The target is a fungal glutaredoxin-like protein: MFVPTARLLQRVSRITLFTRQGCSLCENAKGVLSNVWDKRPFEYTEIDVMAPGQQRWKDVYEFDTPVIHVEKKPAKESQETTTAARKLMHRFKEEQVEALMDEAEKDPTEESRNGV

The starting design is a 94-residue minibinder: PPNNNNLSRREREELIDRMFEKPDYLVRLYRELARLVRPDDREGQRILEAGREFMYKFQAADFEHGDLFALERELDEMVAIMERAVREWRRRAQ

Here is the predicted structure of the unmutated complex.
């Protein structure tokens, strides 16, 4: 008897957390995201908006962290997120995150991924 | 008089949601002032620094256990400071 590992590793959404040091709202958001992940794993990336090389994100999100982008997982993991992504800001609940994941998974331009 | 120790969970969340309506306005004021203040303008730069420091404080606030009424008063005070500063620096630029 075995447990199918694909269910635990299947990640159809990507969530990018824009964060900074000393941000208690950001820590609360990580807790929310952890609870969602336990139910529906997603690919997770953090961007520290204050870090060197992140000026474009600092320019738009410095005072708004936490921000999450919720997207359908891109074909290439190196593909960068953009400000066009669906997002939640400041404070948000598990239900709101799950709703955006549902919307992101409905991309009408995505070909069927049969076999993978 | 009342402090947030007497708030129900629902009342606390309503206060928090109301407060988050204001930060976008504060950020707009800050960015406008930043456009008007020269890098060597010590008075204007001090006001911008105070605005930055407050916005960082707001992001670091303890919304679960902290004094939300005090935080809201500080937010309103900073908005007023920024409104006055934007008006003054616009006037100086004429």
């Amino acid at each position: 008897m075995f447990v199918p590992t694909a269910r635990l590793l299947q990640r159809v959404s990507r969530i990018t957390l824009f964060t900074r040091q000393g941000c208690s709202l950001c820590e609360n958001a990580k807790g929310v995201l952890s609870n969602v992940w336990d139910k529906r794993p997603f690919e997770y990336t953090e961007i520290d908006v204050m870090a060197p090389g992140q000026q474009r994100w600092k320019d738009v999100y410095e005072f708004d962290t936490p921000v999450i982008h919720v997207e359908k997982k891109p074909a290439k993991e190196s593909q960068e997120t953009t400000t066009a992504a669906r997002k939640l800001m400041h404070r948000f609940k598990e239900e709101q995150v799950e709703a955006l994941m549902d919307e992101a998974e409905k991309d009408p331009t995505e070909e069927s991924r049969n076999g993978v | 008089p009342p402090n947030n120790n007497n708030l129900s969970r629902r009342e606390r969340e309503e206060l928090i949601d109301r407060m988050f309506e204001k930060p976008d306005y504060l950020v707009r004021l800050y960015r406008e002032l930043a456009r008007l203040v020269r890098p060597d303008d010590r008075e204007g730069q001090r006001i911008l620094e105070a605005g930055r420091e407050f916005m960082y404080k707001f992001q670091a606030a303890d919304f679960e256990h902290g004094d939300l009424f005090a935080l809201e008063r500080e937010l309103d005070e900073m908005v007023a400071i920024m409104e006055r500063a934007v008006r003054e620096w616009r006037r100086r630029a004429q």

The site centres on the aromatic ring of target F63, with acidic E62 and D64 beside it, and extends to the target's R20–L25 stretch and a loop bearing H90, R91 and K93. In the starting binder, V27 and Y30 of helix 1 and R52, M55, Y56 and Q59 of helix 2 gather around that ring. The binder has an F63 of its own, which rests against target L25. All structures and outcomes here are computed predictions, untested by experiment.

## Mutant 1: M55S

The M55S variant is predicted to bind far worse than the starting design. Binder M55 lies against target F63, and with serine there is no reliable model of the complex. A short, polar side chain probably leaves the ring poorly covered, and methionine stays.

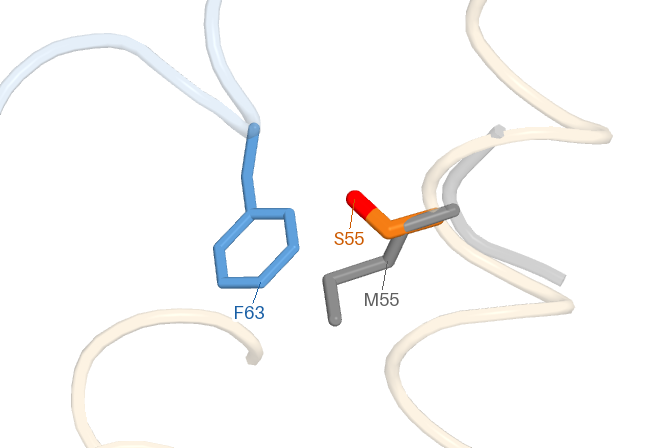
M55S beside target F63, with the old side chain in gray, the new one in orange and target residues in blue. In every panel, a dashed line is a polar contact in that particular model; a bond that most other predictions lack is treated as absent in the text.

## Mutant 2: I16G+P23R

With I16G+P23R, the binder is expected to hold the target more tightly. In helix 1, P23 has no lasting contact, whereas R23 forms a salt bridge with target D64 and a hydrogen bond to the backbone of target F63. Glycine gives up most of I16's packing on target R91, while binder E13 gains a backbone hydrogen bond with that residue. Binder Q59 and A61 lose some backbone hydrogen bonding to target S24.

The arginine's chemistry suits this acidic spot, but the two mutations' effects cannot be separated. Both carry forward as the best design so far.

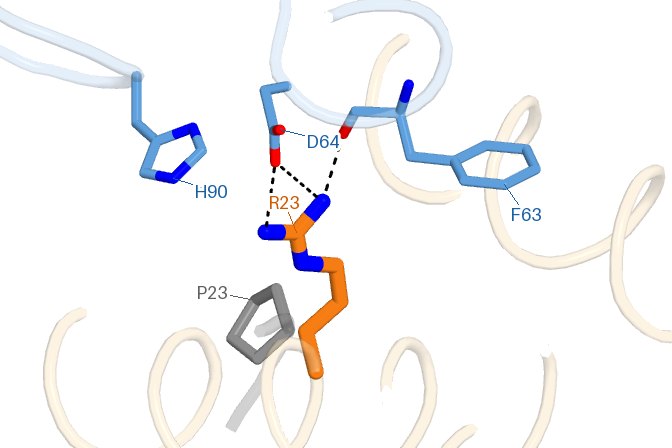
P23R with target F63, D64 and H90.

## Mutant 3: Y30M+F63R

The calculations indicate that Y30M+F63R strongly disfavors complex formation relative to the best design so far. Binder Y30 touches target F63, and the binder's loop F63 covers target L25. Without these rings, the binder has no convincing placement. Arginine seems a poor partner for leucine, though either change could be responsible, and neither is kept.

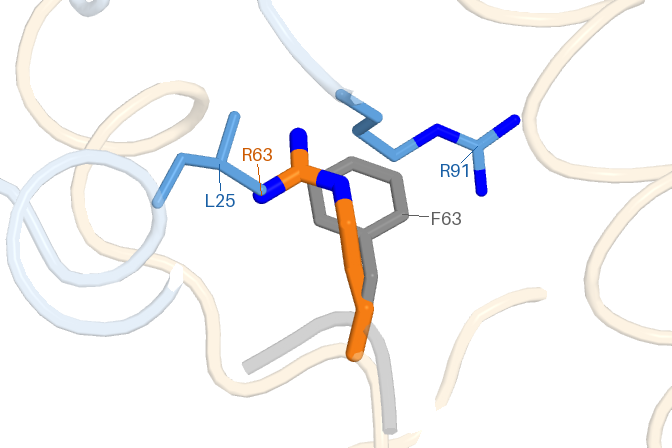
Binder F63R with target L25 and R91.

## Mutant 4: G16Q+Q59Y

G16Q+Q59Y is predicted to be highly detrimental to binding and is dropped. Binder G16 only grazes target R91, but Q59 hydrogen-bonds to target T65 and the backbone of target S24, E62 and F63. The mutant's docking is uncertain. Tyrosine probably cannot reproduce the bonds made by glutamine's amide, although G16Q may contribute too.

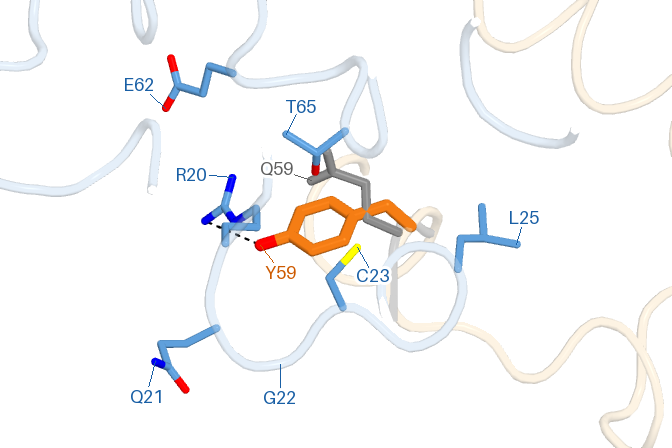
Q59Y among target R20, C23, L25, E62 and T65.

## Mutant 5: D17W+D24N

For D17W+D24N, the modelled interface is much weaker. Binder D17 pairs with target R91, while D24 merely brushes target H90, and the mutant yields no dependable complex. Losing the salt bridge is a plausible cause, but it is not tested alone. Both aspartates stay.

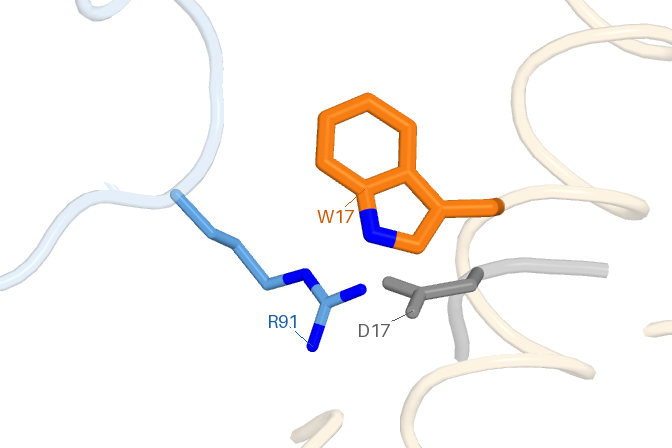
D17W beside target R91.

## Mutant 6: Y56L

With Y56L, the binder is expected to bind far less tightly. Binder Y56 lies against target R20, E62 and F63 and hydrogen-bonds to E62. Leucine lacks both ring and hydroxyl, which may explain why this mutant has no well-defined position on the target. The best design so far is unchanged.

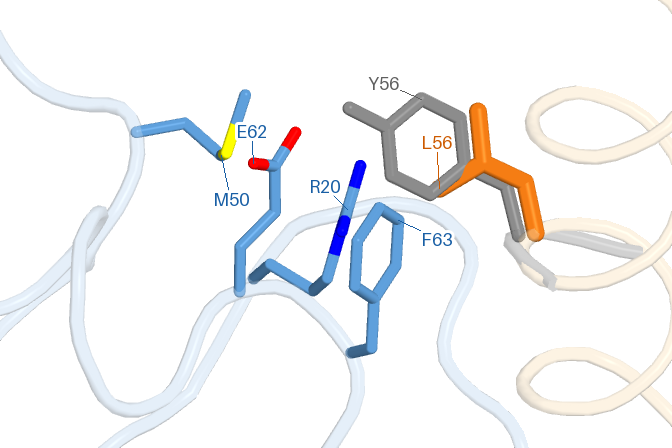
Y56L with target R20, M50, E62 and F63.

## Mutant 7: E13K+M55R

The calculations suggest that E13K+M55R disfavors the complex, so it is set aside. Lysine loses binder E13's salt bridge to target K93 and its backbone hydrogen bond with target R91, as one might expect of a positive charge facing a basic loop. Binder R55 still meets target F63, but V27 and Y30 lose contact with that ring. Either mutation could account for the decline.

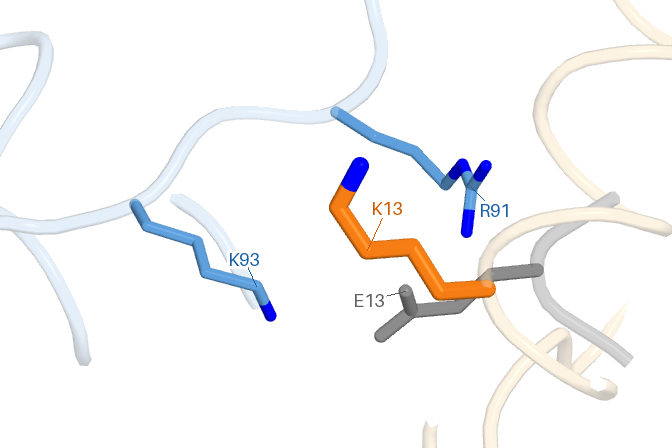
E13K with target R91 and K93.

## Mutant 8: R9P+R52P

Applied to this binder, R9P+R52P is predicted to benefit binding. Binder position 9 has no persistent target contact before or after, and P52 sits against target F63 as R52 does. The contacts do not explain the gain. Both prolines enter the best design so far.

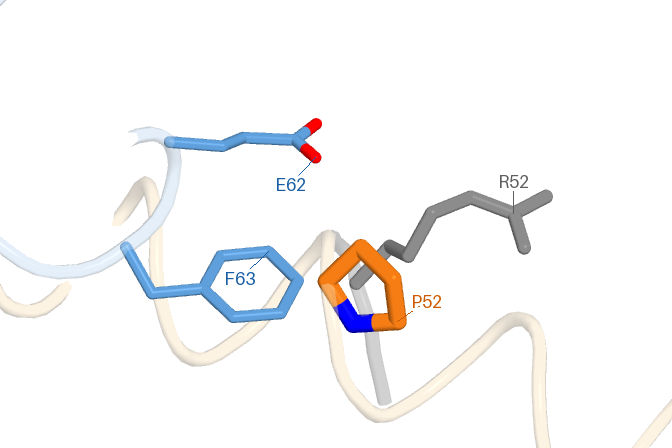
R52P beside target E62 and F63.

## Mutant 9: F20M

The F20M variant has a far poorer predicted interface. Binder F20, in helix 1, spans target L25, H90 and R91. Methionine keeps H90 and R91 but loses L25, and binder E13 loses its backbone hydrogen bond with target R91. The broad ring seems necessary to bridge these parts of the site, and it stays.

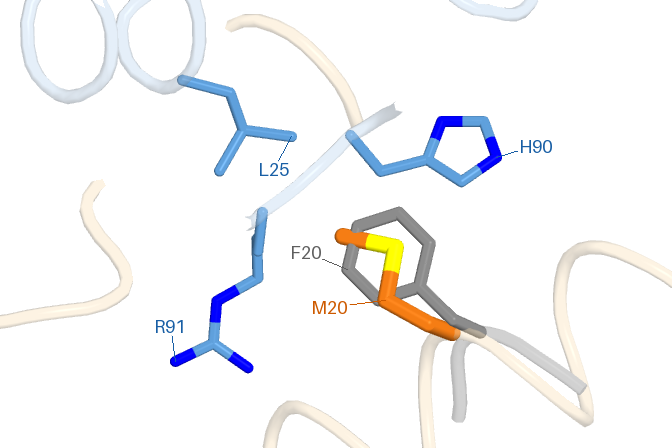
F20M with target L25, H90 and R91.

## Mutant 10: Y56L

With Y56L, now made alongside P9 and P52, the binder is expected to bind more tightly. Leucine gives up tyrosine's contacts with target E62 and F63 but still rests on target R20, and binder Q59 gains a hydrogen bond to that arginine.

The same mutation fares badly in mutant 6, so its effect depends on the background. Binder position 52, one helical turn away, is the likelier influence. L56 joins the best design so far.

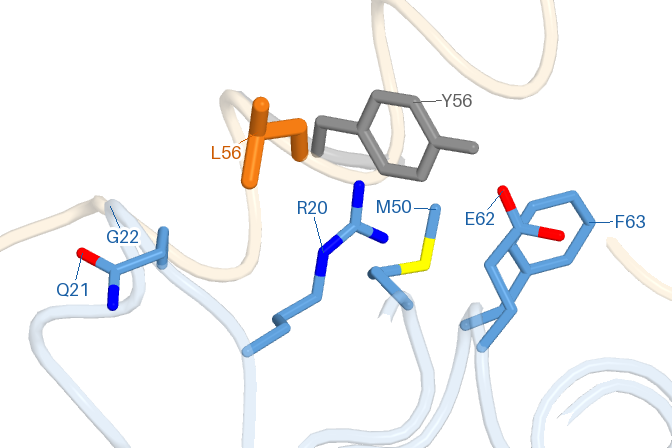
Y56L among target R20, Q21, G22, M50, E62 and F63.

## Mutant 11: P52R

By calculation, P52R strongly disfavors complex formation. The restored arginine still touches target F63 and adds a salt bridge to target E62, while binder R23 gains a hydrogen bond to target H90. However, binder D24 now lies near the like-charged target D64, which may offset these gains.

Together with mutant 6, this suggests that R52 and L56 combine poorly, whether position 9 is arginine or proline. P52 stays.

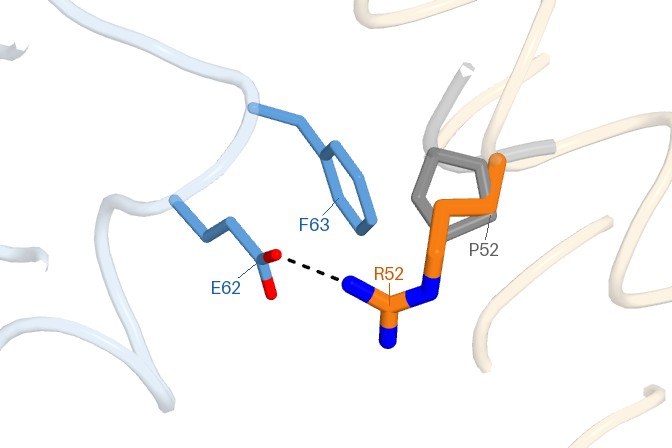
P52R beside target E62 and F63.

## Mutant 12: Y30H+P52R

Y30H+P52R is predicted to harm binding severely and is discarded. Binder Y30 and P52 both contact target F63, and the mutant cannot be placed with confidence. Since P52R alone is already very unfavorable, this says little about histidine.

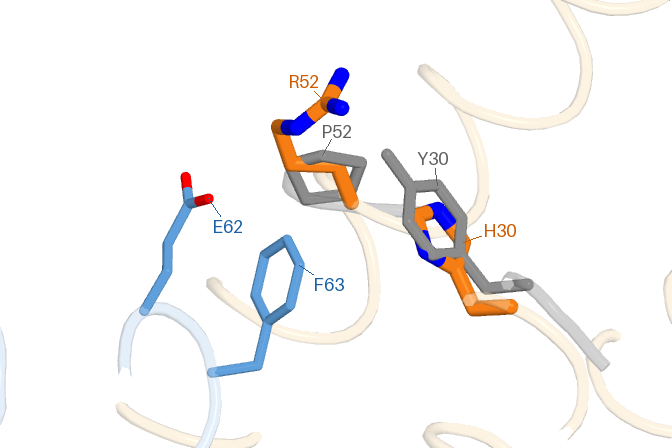
Y30H+P52R with target E62 and F63.

## Mutant 13: Y30H+F63M

For Y30H+F63M, computed binding is far worse. Binder Y30 leans on target F63, and binder F63 on target L25 and R91. No trustworthy arrangement emerges once they are replaced. The smaller, more polar histidine or the flexible methionine may cover these surfaces less well, and both original residues remain.

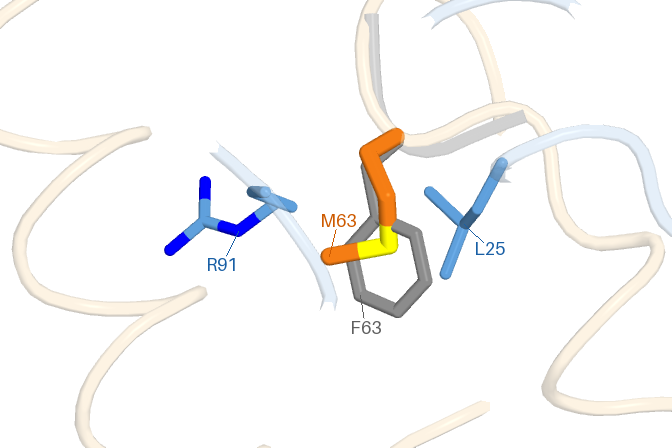
Binder F63M with target L25 and R91.

## Mutant 14: D17E+P52R

With D17E+P52R, the binder is expected to bind much more weakly, and neither change is kept. Glutamate preserves the charge with which binder D17 engages target R91, but the model is too uncertain to show whether that bridge survives. Replacing P52 beside target F63 could explain the result alone.

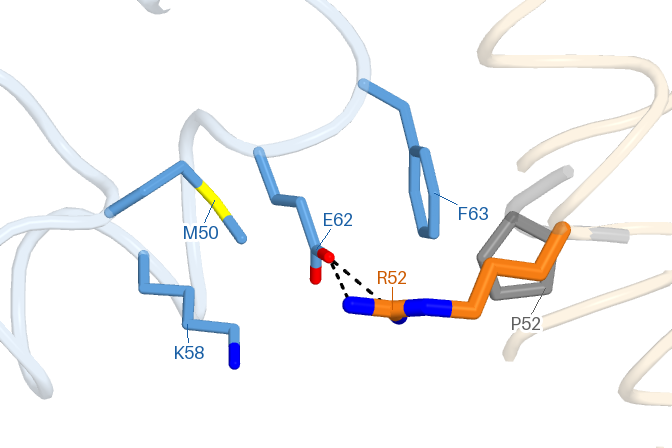
P52R with target M50, K58, E62 and F63.

## Mutant 15: P52R+F63M

The calculations indicate that P52R+F63M heavily disfavors the complex, so it too is dropped. It alters the binder's contact with target F63 and its loop contact with target L25 and R91, leaving no clear binding mode. With P52R present, the methionine's own effect is unknown.

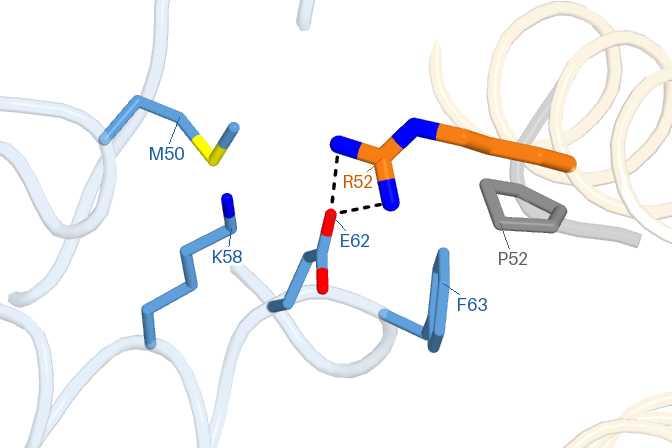
P52R near target M50, K58, E62 and F63.

## Mutant 16: V27S

V27S is predicted to be very damaging to binding. Serine loses valine's contact with target F63, and binder Y30 leaves the ring too. Binder L56 shifts from target R20 to F63, and Q59 loses its hydrogen bond to target R20. This small hydrophobic residue seems to help seat both helices, and it is retained.

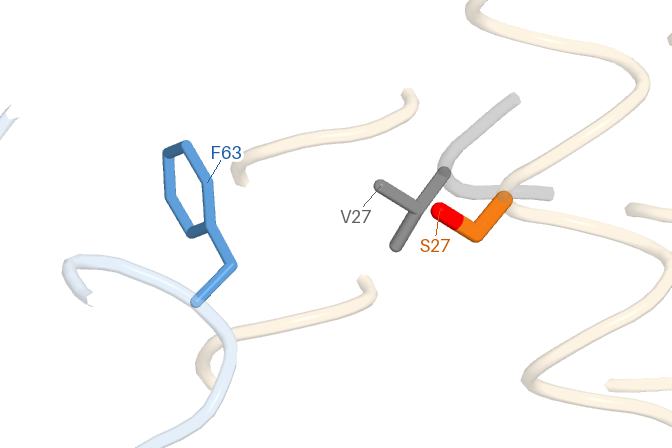
V27S beside target F63.

## Mutant 17: F20Q+D24L

The F20Q+D24L variant is modelled as binding far worse and is not kept. Binder F20 covers target L25, H90 and R91, whereas D24 scarcely reaches H90, and the mutant's placement is unresolved. Loss of the ring would fit the F20M result, though D24L may also matter.

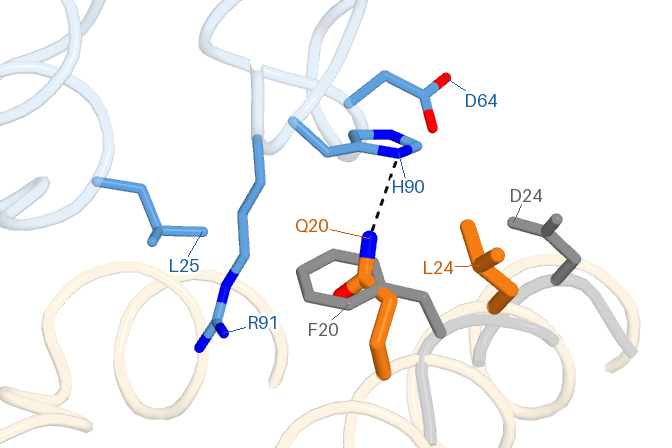
F20Q+D24L with target L25, D64, H90 and R91.

## The design and its target

The overall best is mutant 10, which carries R9P+I16G+P23R+R52P+Y56L. Its interface is confidently modelled, and it is predicted to bind far better than the start.

Its sequence is: PPNNNNLSPREREELGDRMFEKRDYLVRLYRELARLVRPDDREGQRILEAGPEFMLKFQAADFEHGDLFALERELDEMVAIMERAVREWRRRAQ

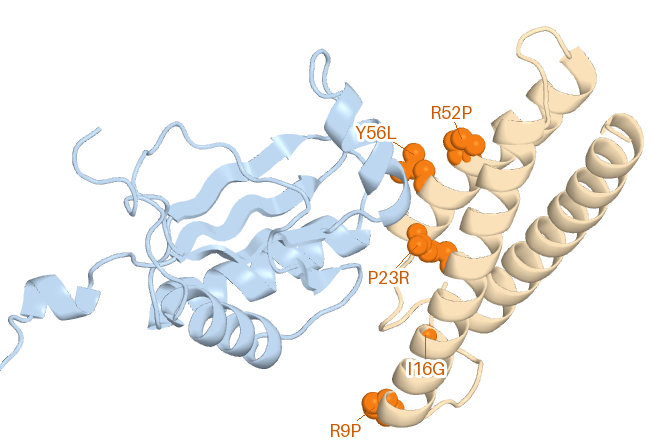
The final complex, with the target in pale blue, the binder in pale orange and side chains that differ from the start as orange spheres.

The predictions favor a largely hydrophobic collar around target F63, made from binder V27, Y30, P52 and M55. Beside it, they favor leucine at 56 against target R20, provided proline occupies 52. Phenylalanines at binder 20 and 63 cover target L25 and R91, with the more direct evidence for F20.

The favored polar residues complement the target: acidic E13 and D17 face target K93 and R91, basic R23 faces target D64, and Q59 bonds to target R20, T65 and nearby backbone. These positions change only in paired mutations, so their individual weights are uncertain.

The predictions argue against small polar residues at binder 27 or 55, removing the ring at 20, and combining R52 with L56. More tentatively, they discourage replacing the rings at 30 and 63, or placing positive charge opposite the target's basic loop.